# Side-chain preferences of a minibinder against a DUF982 protein

The target is a DUF982 domain-containing protein from the Phyllobacteriaceae, and the sequence used may be a single domain of it. Its binding site is largely helical, with a nonpolar patch bordered by charged side chains and loops.

Target sequence: MTGLIRFERPVVVQVSRRSSERIVFDVNDAAAILLRDLHHETDKRRIAMDTCLQVLRGKTHPPAARRAFVAAALEARILRGD

Starting binder, a 93-residue minibinder: SDEDDERDEKIFELFEKLRKLIRKVEESEEDEDGEVSLEDIAEEFEELFQELKEVFGDDSDDDGSDSDRSVYDFLMQILDDIYERIEEAMRRQ

The predicted pose of the binder on its target:
């Protein structure tokens, strides 16, 4: 495990009003949320997942995935802090 | 390369299948009427697990090659979580 997938600044989300806020530290955290907690099939969700995959494959760097994830989280109305 | 593109496509397909399985597990957890088949979900899990092994299927990779290690580790972590949720749902029935 390396720091190659960590975000420079975490993202804070709340996936439901019944759950506590979650702190998203890296691409794995973001990808898990995109898989588990964003149910609507939107272009922003798809772009975020593809970008996370590209980081995990070593084809791009975490800032691109962070930006795409934030856009998807905002659209889904789960973003609490970036 | 064409091989990287083909592998990316297979991995993306695994993500999409995994997402659909997660949604079915979530439906089973909210299903008060027992209309969701846990046996069908468990079968889908087994098929997806086997597909993952075929895509990443070099079981002799001990040389420290890690070109896809991060994706494999991520997928396995998610699959472990799903397995635990399926077992919990079965215990509630």
């Amino acid at each position: 495990m390396t720091g190659l997938i960590r975000f420079e600044r975490p993202v804070v989300v709340q996936v439901s009003r019944r759950s506590s806020e979650r702190i998203v530290f890296d691409v794995n955290d973001a990808a898990a949320i995109l898989l588990r907690d964003l149910h609507h099939e939107t272009d922003k969700r798809r772009i975020a997942m593809d970008t996370c995959l590209q980081v995990l494959r070593g084809k791009t760097h975490p800032p691109a995935a962070r930006r795409a994830f934030v856009a998807a989280a905002l659209e889904a109305r789960i973003l609490r802090g970036d | 390369s064409d091989e990287d593109d083909e592998r990316d496509e297979k991995i993306f397909e695994l993500f999409e299948k995994l997402r659909k399985l997660i949604r079915k597990v979530e439906e089973s957890e909210e299903d008060e009427d027992g209309e969701v088949s846990l046996e069908d979900i468990a079968e889908e899990f087994e098929e997806l697990f086997q597909e993952l092994k075929e895509v990443f299927g070099d079981d002799s990779d001990d040389d420290g090659s890690d070109s896809d290690r991060s994706v494999y580790d991520f997928l396995m972590q998610i699959l472990d979580d799903i397995y635990e949720r399926i077992e919990e749902a079965m215990r509630r029935q």

The target's Leu35, Met49, Leu53 and Leu56 supply much of the nonpolar surface, flanked by Arg36, Glu41, Arg45, Arg57 and Lys59. The binder meets them with helices 1 and 3, and each mutant is built on, and compared with, the best design so far. All structures and effects on binding described here are computed predictions rather than laboratory measurements.

## The surface around target Leu35

The first mutant is R19L+E26D. In helix 1, the binder's Arg19 packs against target Leu35, Glu41 and Arg45, forms a salt bridge with Glu41 and hydrogen-bonds to the His39 backbone, while binder Glu26 only grazes target Arg36 and His39. The mutant shows greatly reduced predicted binding and is discarded. The model cannot place it reliably, so its contacts are unknown. Leucine may be too short to replace what arginine provides, although the two substitutions are not separated here.

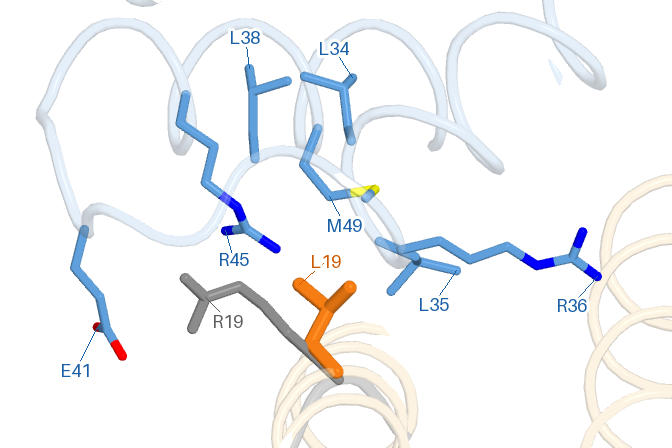
R19L laid onto the earlier design's pose near target Leu35, Glu41 and Arg45, with the old side chain gray, the new one orange and target residues blue. These views use one predicted model apiece and draw its polar contacts as dashes; some don't hold up in repeat predictions, and the text doesn't count them.

F74Y adds a hydroxyl to a ring in binder helix 3 that rests on target Asn28, Ala31, Ala32, Leu35 and Leu56. Introducing it brings a steep decline in predicted binding, so Phe74 stays. Again no trustworthy arrangement of the complex emerges. This mostly nonpolar patch may offer the hydroxyl neither room nor a hydrogen-bond partner.

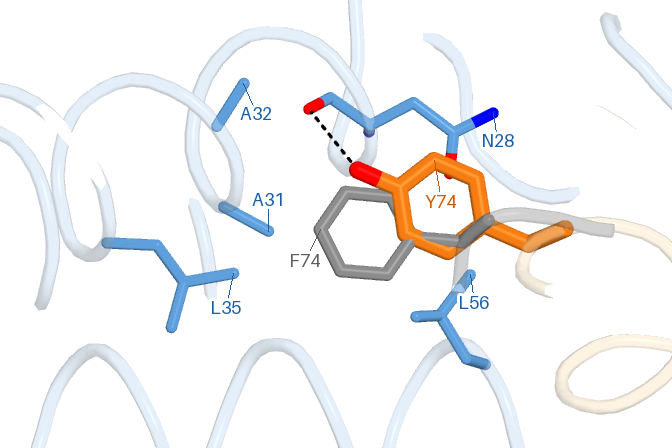
F74Y beside target Asn28, Ala31, Ala32, Leu35 and Leu56.

## The edge formed by target Leu56, Arg57 and Lys59

S70R lengthens a helix 3 residue of the binder whose only partner is target Leu56. The mutant is predicted to bind far more strongly and becomes the best design so far. Arg70 packs against target Ile5 and Leu56 and hydrogen-bonds to the Leu56 backbone, while binder Phe74 loses its own Leu56 contact. Arginine probably suits this edge because it combines a long, flexible stem for packing with a tip that donates hydrogen bonds.

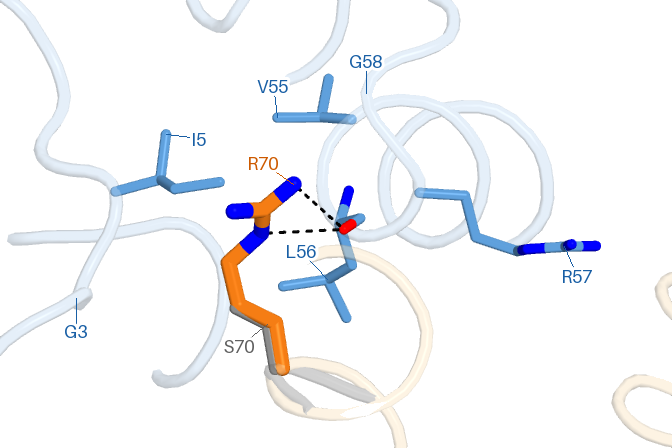
S70R near target Ile5, Val55, Leu56 and Arg57.

D4N removes the charge from the binder's Asp4, which lies against target Lys59 at the start of helix 1. I would call it a loss for predicted binding, and it is not retained. Asn4 makes only glancing contact with target Arg57 and Lys59. Since the two side chains are similar in size, the likely cause is weaker attraction to this basic pair.

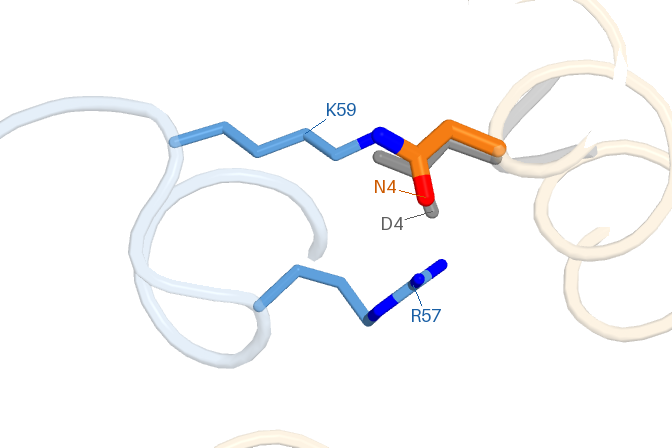
D4N opposite target Arg57 and Lys59.

S67G strips the side chain from binder Ser67, which packs against target Arg57. It seems to enhance affinity in the model, and the mutant becomes the best design so far. Gly67 merely brushes target Leu56 and Arg57, so added contact cannot explain the gain. Glycine may relieve crowding or allow a more favorable backbone shape.

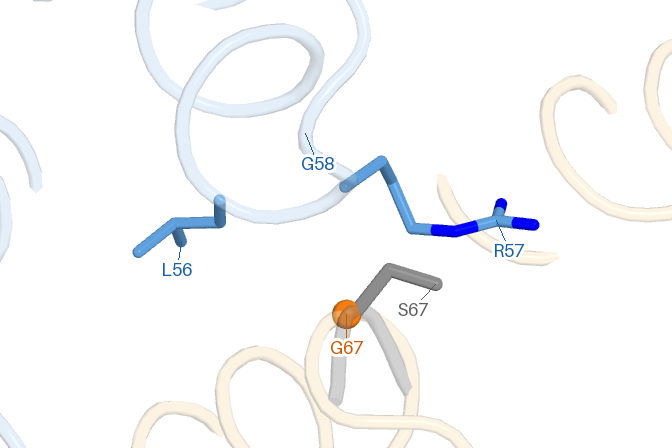
S67G alongside target Leu56, Arg57 and Gly58.

D68Q replaces the binder's Asp68, a salt-bridge partner of target Arg57, with a neutral amide. The modelled mutant engages the target about as strongly as the best design so far and is not adopted. Gln68 scarcely reaches Arg57. Binder Phe74 regains target Leu56, whereas binder Ile11 and Arg70 lose target Arg57 and Ile5, respectively. The bridge appears dispensable, perhaps because binder Asp8 offers Arg57 another acid.

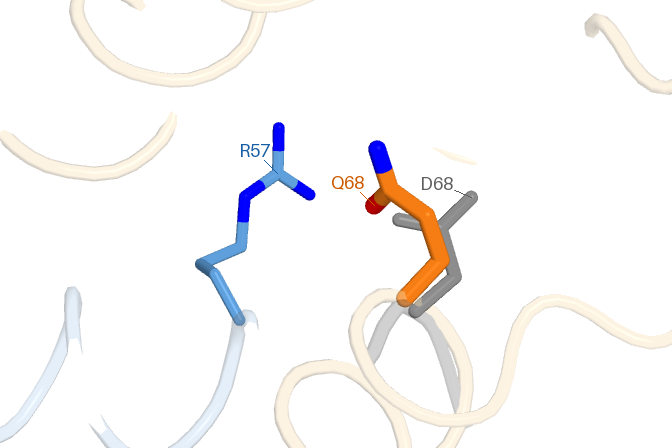
D68Q next to target Arg57.

## The face spanning target Ala32 to Arg45

I78L+D81L alters two helix 3 residues of the binder: Ile78, now only loosely touching target Ala32, Leu35 and Arg36, and Asp81, which forms a salt bridge with Arg36. The mutant shows much lower predicted binding and is set aside. Leu78 packs on target Ala31 and Leu35, and Leu81 on Ala32, Leu35 and Arg36, but the bridge is gone. Binder Ile11, Arg19 and Arg70 also each lose a contact. The extra packing may shift the binder unfavorably, though neither substitution can be blamed individually.

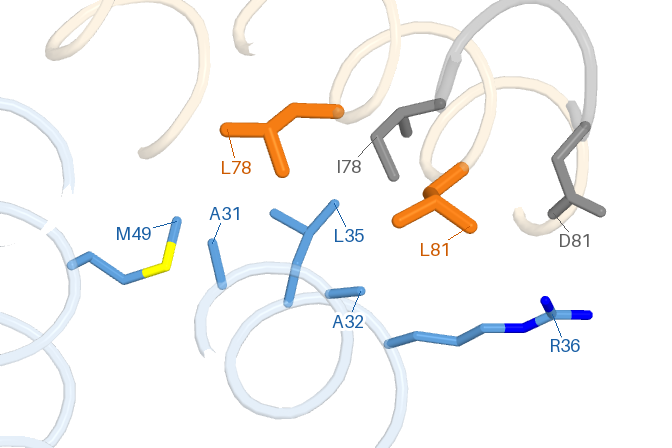
I78L+D81L facing target Ala31, Ala32, Leu35 and Arg36.

F74V puts a small branched side chain in place of the binder ring that now covers target Asn28, Ala31, Ala32 and Leu35. The result is a decline in predicted binding, and phenylalanine is kept. Val74 reaches only target Asn28 and Leu56, while binder Phe15 trades target Leu53 for Leu35. Together with the tyrosine mutant, this suggests that the patch needs a broad side chain with no polar tip.

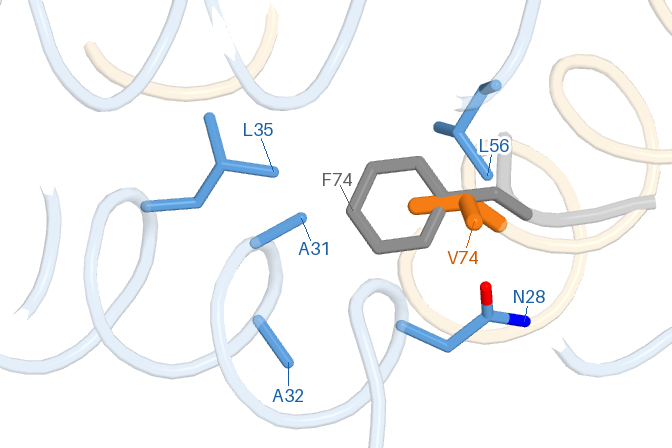
F74V among target Asn28, Ala31, Ala32, Leu35 and Leu56.

The next mutant is R19F+E26D. At this stage binder Arg19 hydrogen-bonds to the backbone of target Leu38 and His39 and packs against Glu41 and the like-charged Arg45, while binder Glu26 remains peripheral. The mutant probably binds far more strongly, according to the model, and both substitutions enter the best design so far.

Phe19 packs against target Leu35, Leu38, His39, Glu41 and Arg45, whereas Asp26 stays at the margin. Binder Phe15 and Arg23 gain contacts with target Leu35, the latter through a backbone hydrogen bond. The ring plausibly fills this space while removing repulsion from Arg45. That points to position 19, although E26D is never tested alone.

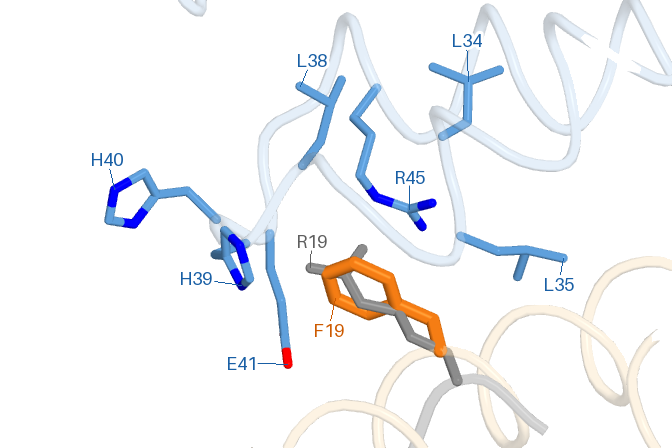
R19F surrounded by target Leu35, Leu38, His39, Glu41 and Arg45.

D81E extends the binder's Asp81, by now barely in reach of target Arg36, by one methylene group. I would call it neutral for predicted binding, and it is not carried forward. Glu81 does form a salt bridge with Arg36, but such a pair at the rim may gain little over interacting with water.

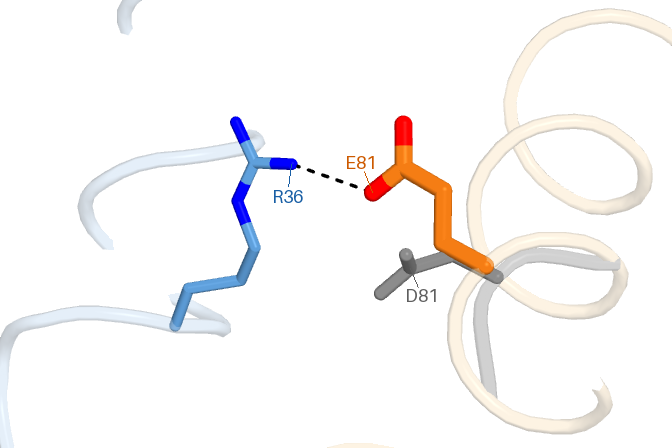
D81E beside target Arg36.

D4E+F19L changes binder Asp4, now bridging target Arg57 and Lys59, and binder Phe19, which spans target Leu35, Leu38, His39, Glu41 and Arg45. The pair seems to diminish modelled affinity sharply and is rejected. Glu4 keeps only the Lys59 bridge, and Leu19 touches only Leu35. Either change could contribute, but both mutants carrying Leu19 fare badly, consistent with leucine being too short to reach across this site.

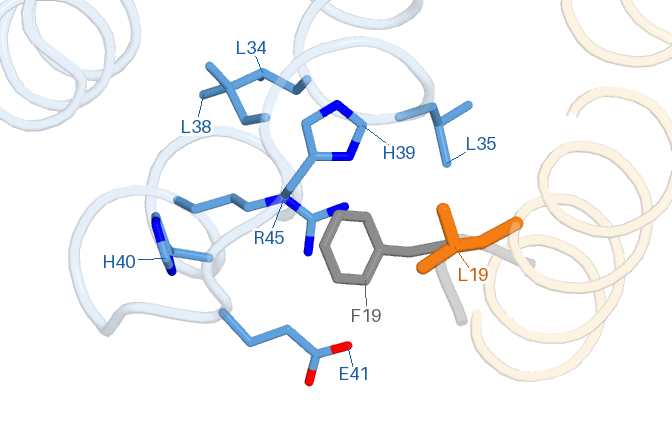
F19L near target Leu35, Leu38, His39, Glu41 and Arg45.

## The binder loop and the flanks of the site

G64E places an acid at binder Gly64, a loop residue with no persistent target contact. In the model, the mutant engages the target about as strongly as the best design so far, which remains in place. Glu64 likewise finds no lasting partner, so the position presumably lies too far away to matter much.

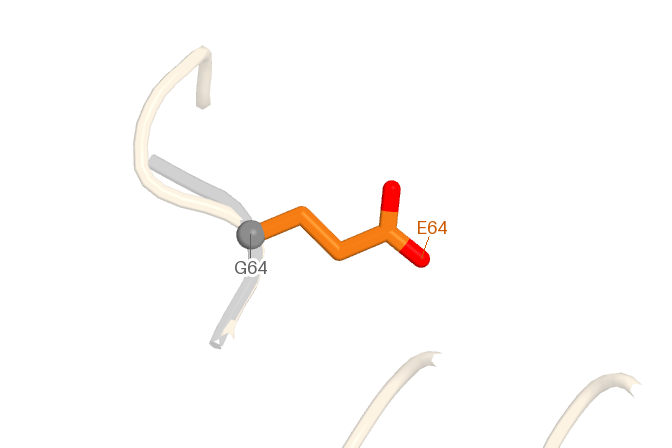
G64E, with no target residue close enough to be drawn.

K20Q neutralizes the binder's Lys20, a helix 1 residue in faint contact with target Glu41. The mutant shows reduced predicted binding, and lysine is retained. Gln20 hydrogen-bonds to Glu41, but binder Phe19 loses target Leu38, Asp4 loses its bridge to target Arg57, and Asp8 no longer packs on target Lys59. The new bond may not repay these losses or the missing charge attraction to Glu41.

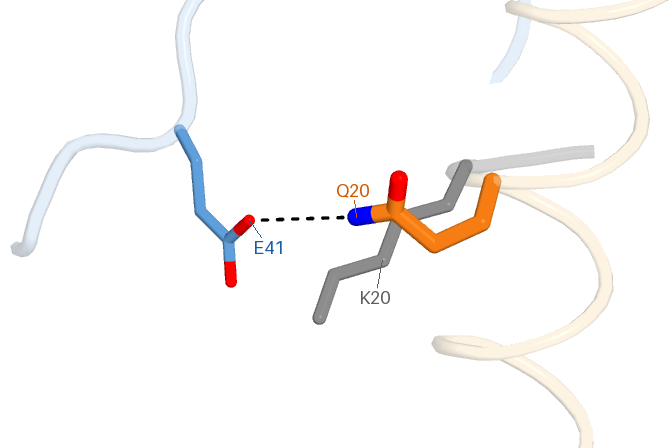
K20Q next to target Glu41.

G67F+Q77E alters two binder residues that make only light contact, Gly67 with target Leu56 and Arg57, and Gln77 with target Arg36. Introducing them produces a large decline in predicted binding, and neither is kept. Phe67 presses against target Leu4, Leu56, Arg57 and Gly58, while Glu77 has no stable partner. Crowding at position 67 would fit the earlier advantage of glycine over serine, but Q77E may share the responsibility.

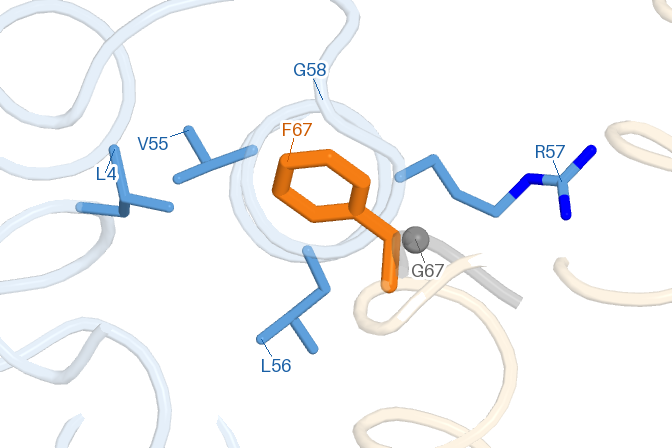
G67F against target Leu4, Leu56, Arg57 and Gly58.

F12M+G64E combines the loop substitution with a change to binder Phe12, which lies in helix 1 on target Arg46, Met49, Asp50 and Leu53. The mutant is expected to bind about as strongly as the best design so far and does not replace it. Met12 keeps the same partners, Glu64 again has none, and some contacts shift elsewhere along helix 1. Because G64E alone is neutral, methionine appears to be an adequate substitute for the ring.

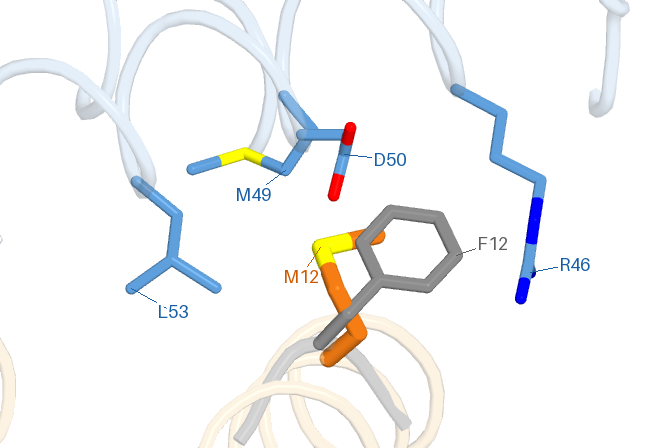
F12M over target Arg46, Met49, Asp50 and Leu53.

R70W exchanges the binder's Arg70, which packs on target Ile5 and Leu56 and hydrogen-bonds to the Leu56 backbone, for a rigid aromatic group. I would call it a heavy loss for predicted binding, so arginine stays. Trp70 retains only the Ile5 contact. Neither serine nor tryptophan makes the backbone hydrogen bond, which suggests that arginine's advantage comes from reach and bonding geometry more than bulk.

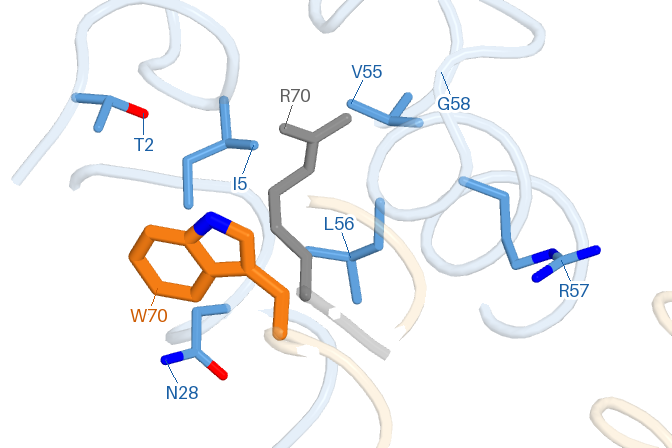
R70W near target Ile5, Val55, Leu56 and Arg57.

## What the target asks of a binder

The best design overall carries R19F+E26D+S67G+S70R. It is predicted to bind far better than the starting binder, and its interface is modelled with confidence.

Final sequence: SDEDDERDEKIFELFEKLFKLIRKVDESEEDEDGEVSLEDIAEEFEELFQELKEVFGDDSDDDGSDGDRRVYDFLMQILDDIYERIEEAMRRQ

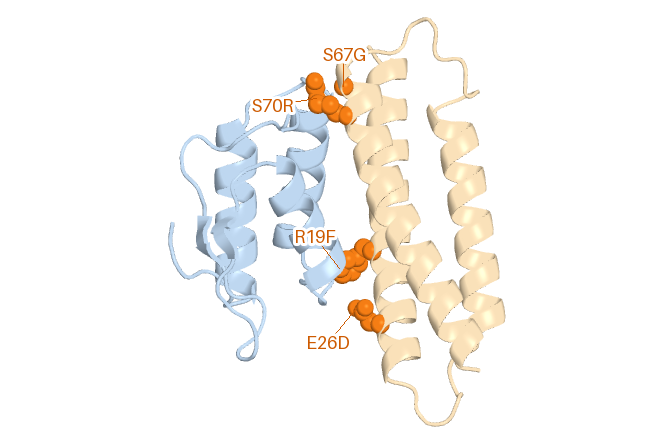
The whole final complex, with the target pale blue, the binder pale orange and side chains that differ from the start as orange spheres.

The predictions favor phenylalanine at binder positions 19 and 74, both packing on target Leu35, and arginine at 70 to reach the backbone of target Leu56. Binder position 12 accepts either phenylalanine or methionine over target Met49 and Leu53. Binder Phe15, Leu18, Ile22 and Val71 add nonpolar packing, and Asp8, Glu16 and Arg23 add polar contacts, but none of these is varied.

At the edges of the binder, the predictions favor glycine at 67, aspartate at 4 facing target Arg57 and Lys59, and lysine at 20 near target Glu41. Gln68, Glu81 and Glu64 make little difference. The models argue against tyrosine or valine at 74, tryptophan at 70, and neutral amides at 4 or 20. On the less certain evidence of paired substitutions, they also disfavor leucine at 19, a bulky residue at 67, and leucines at both 78 and 81.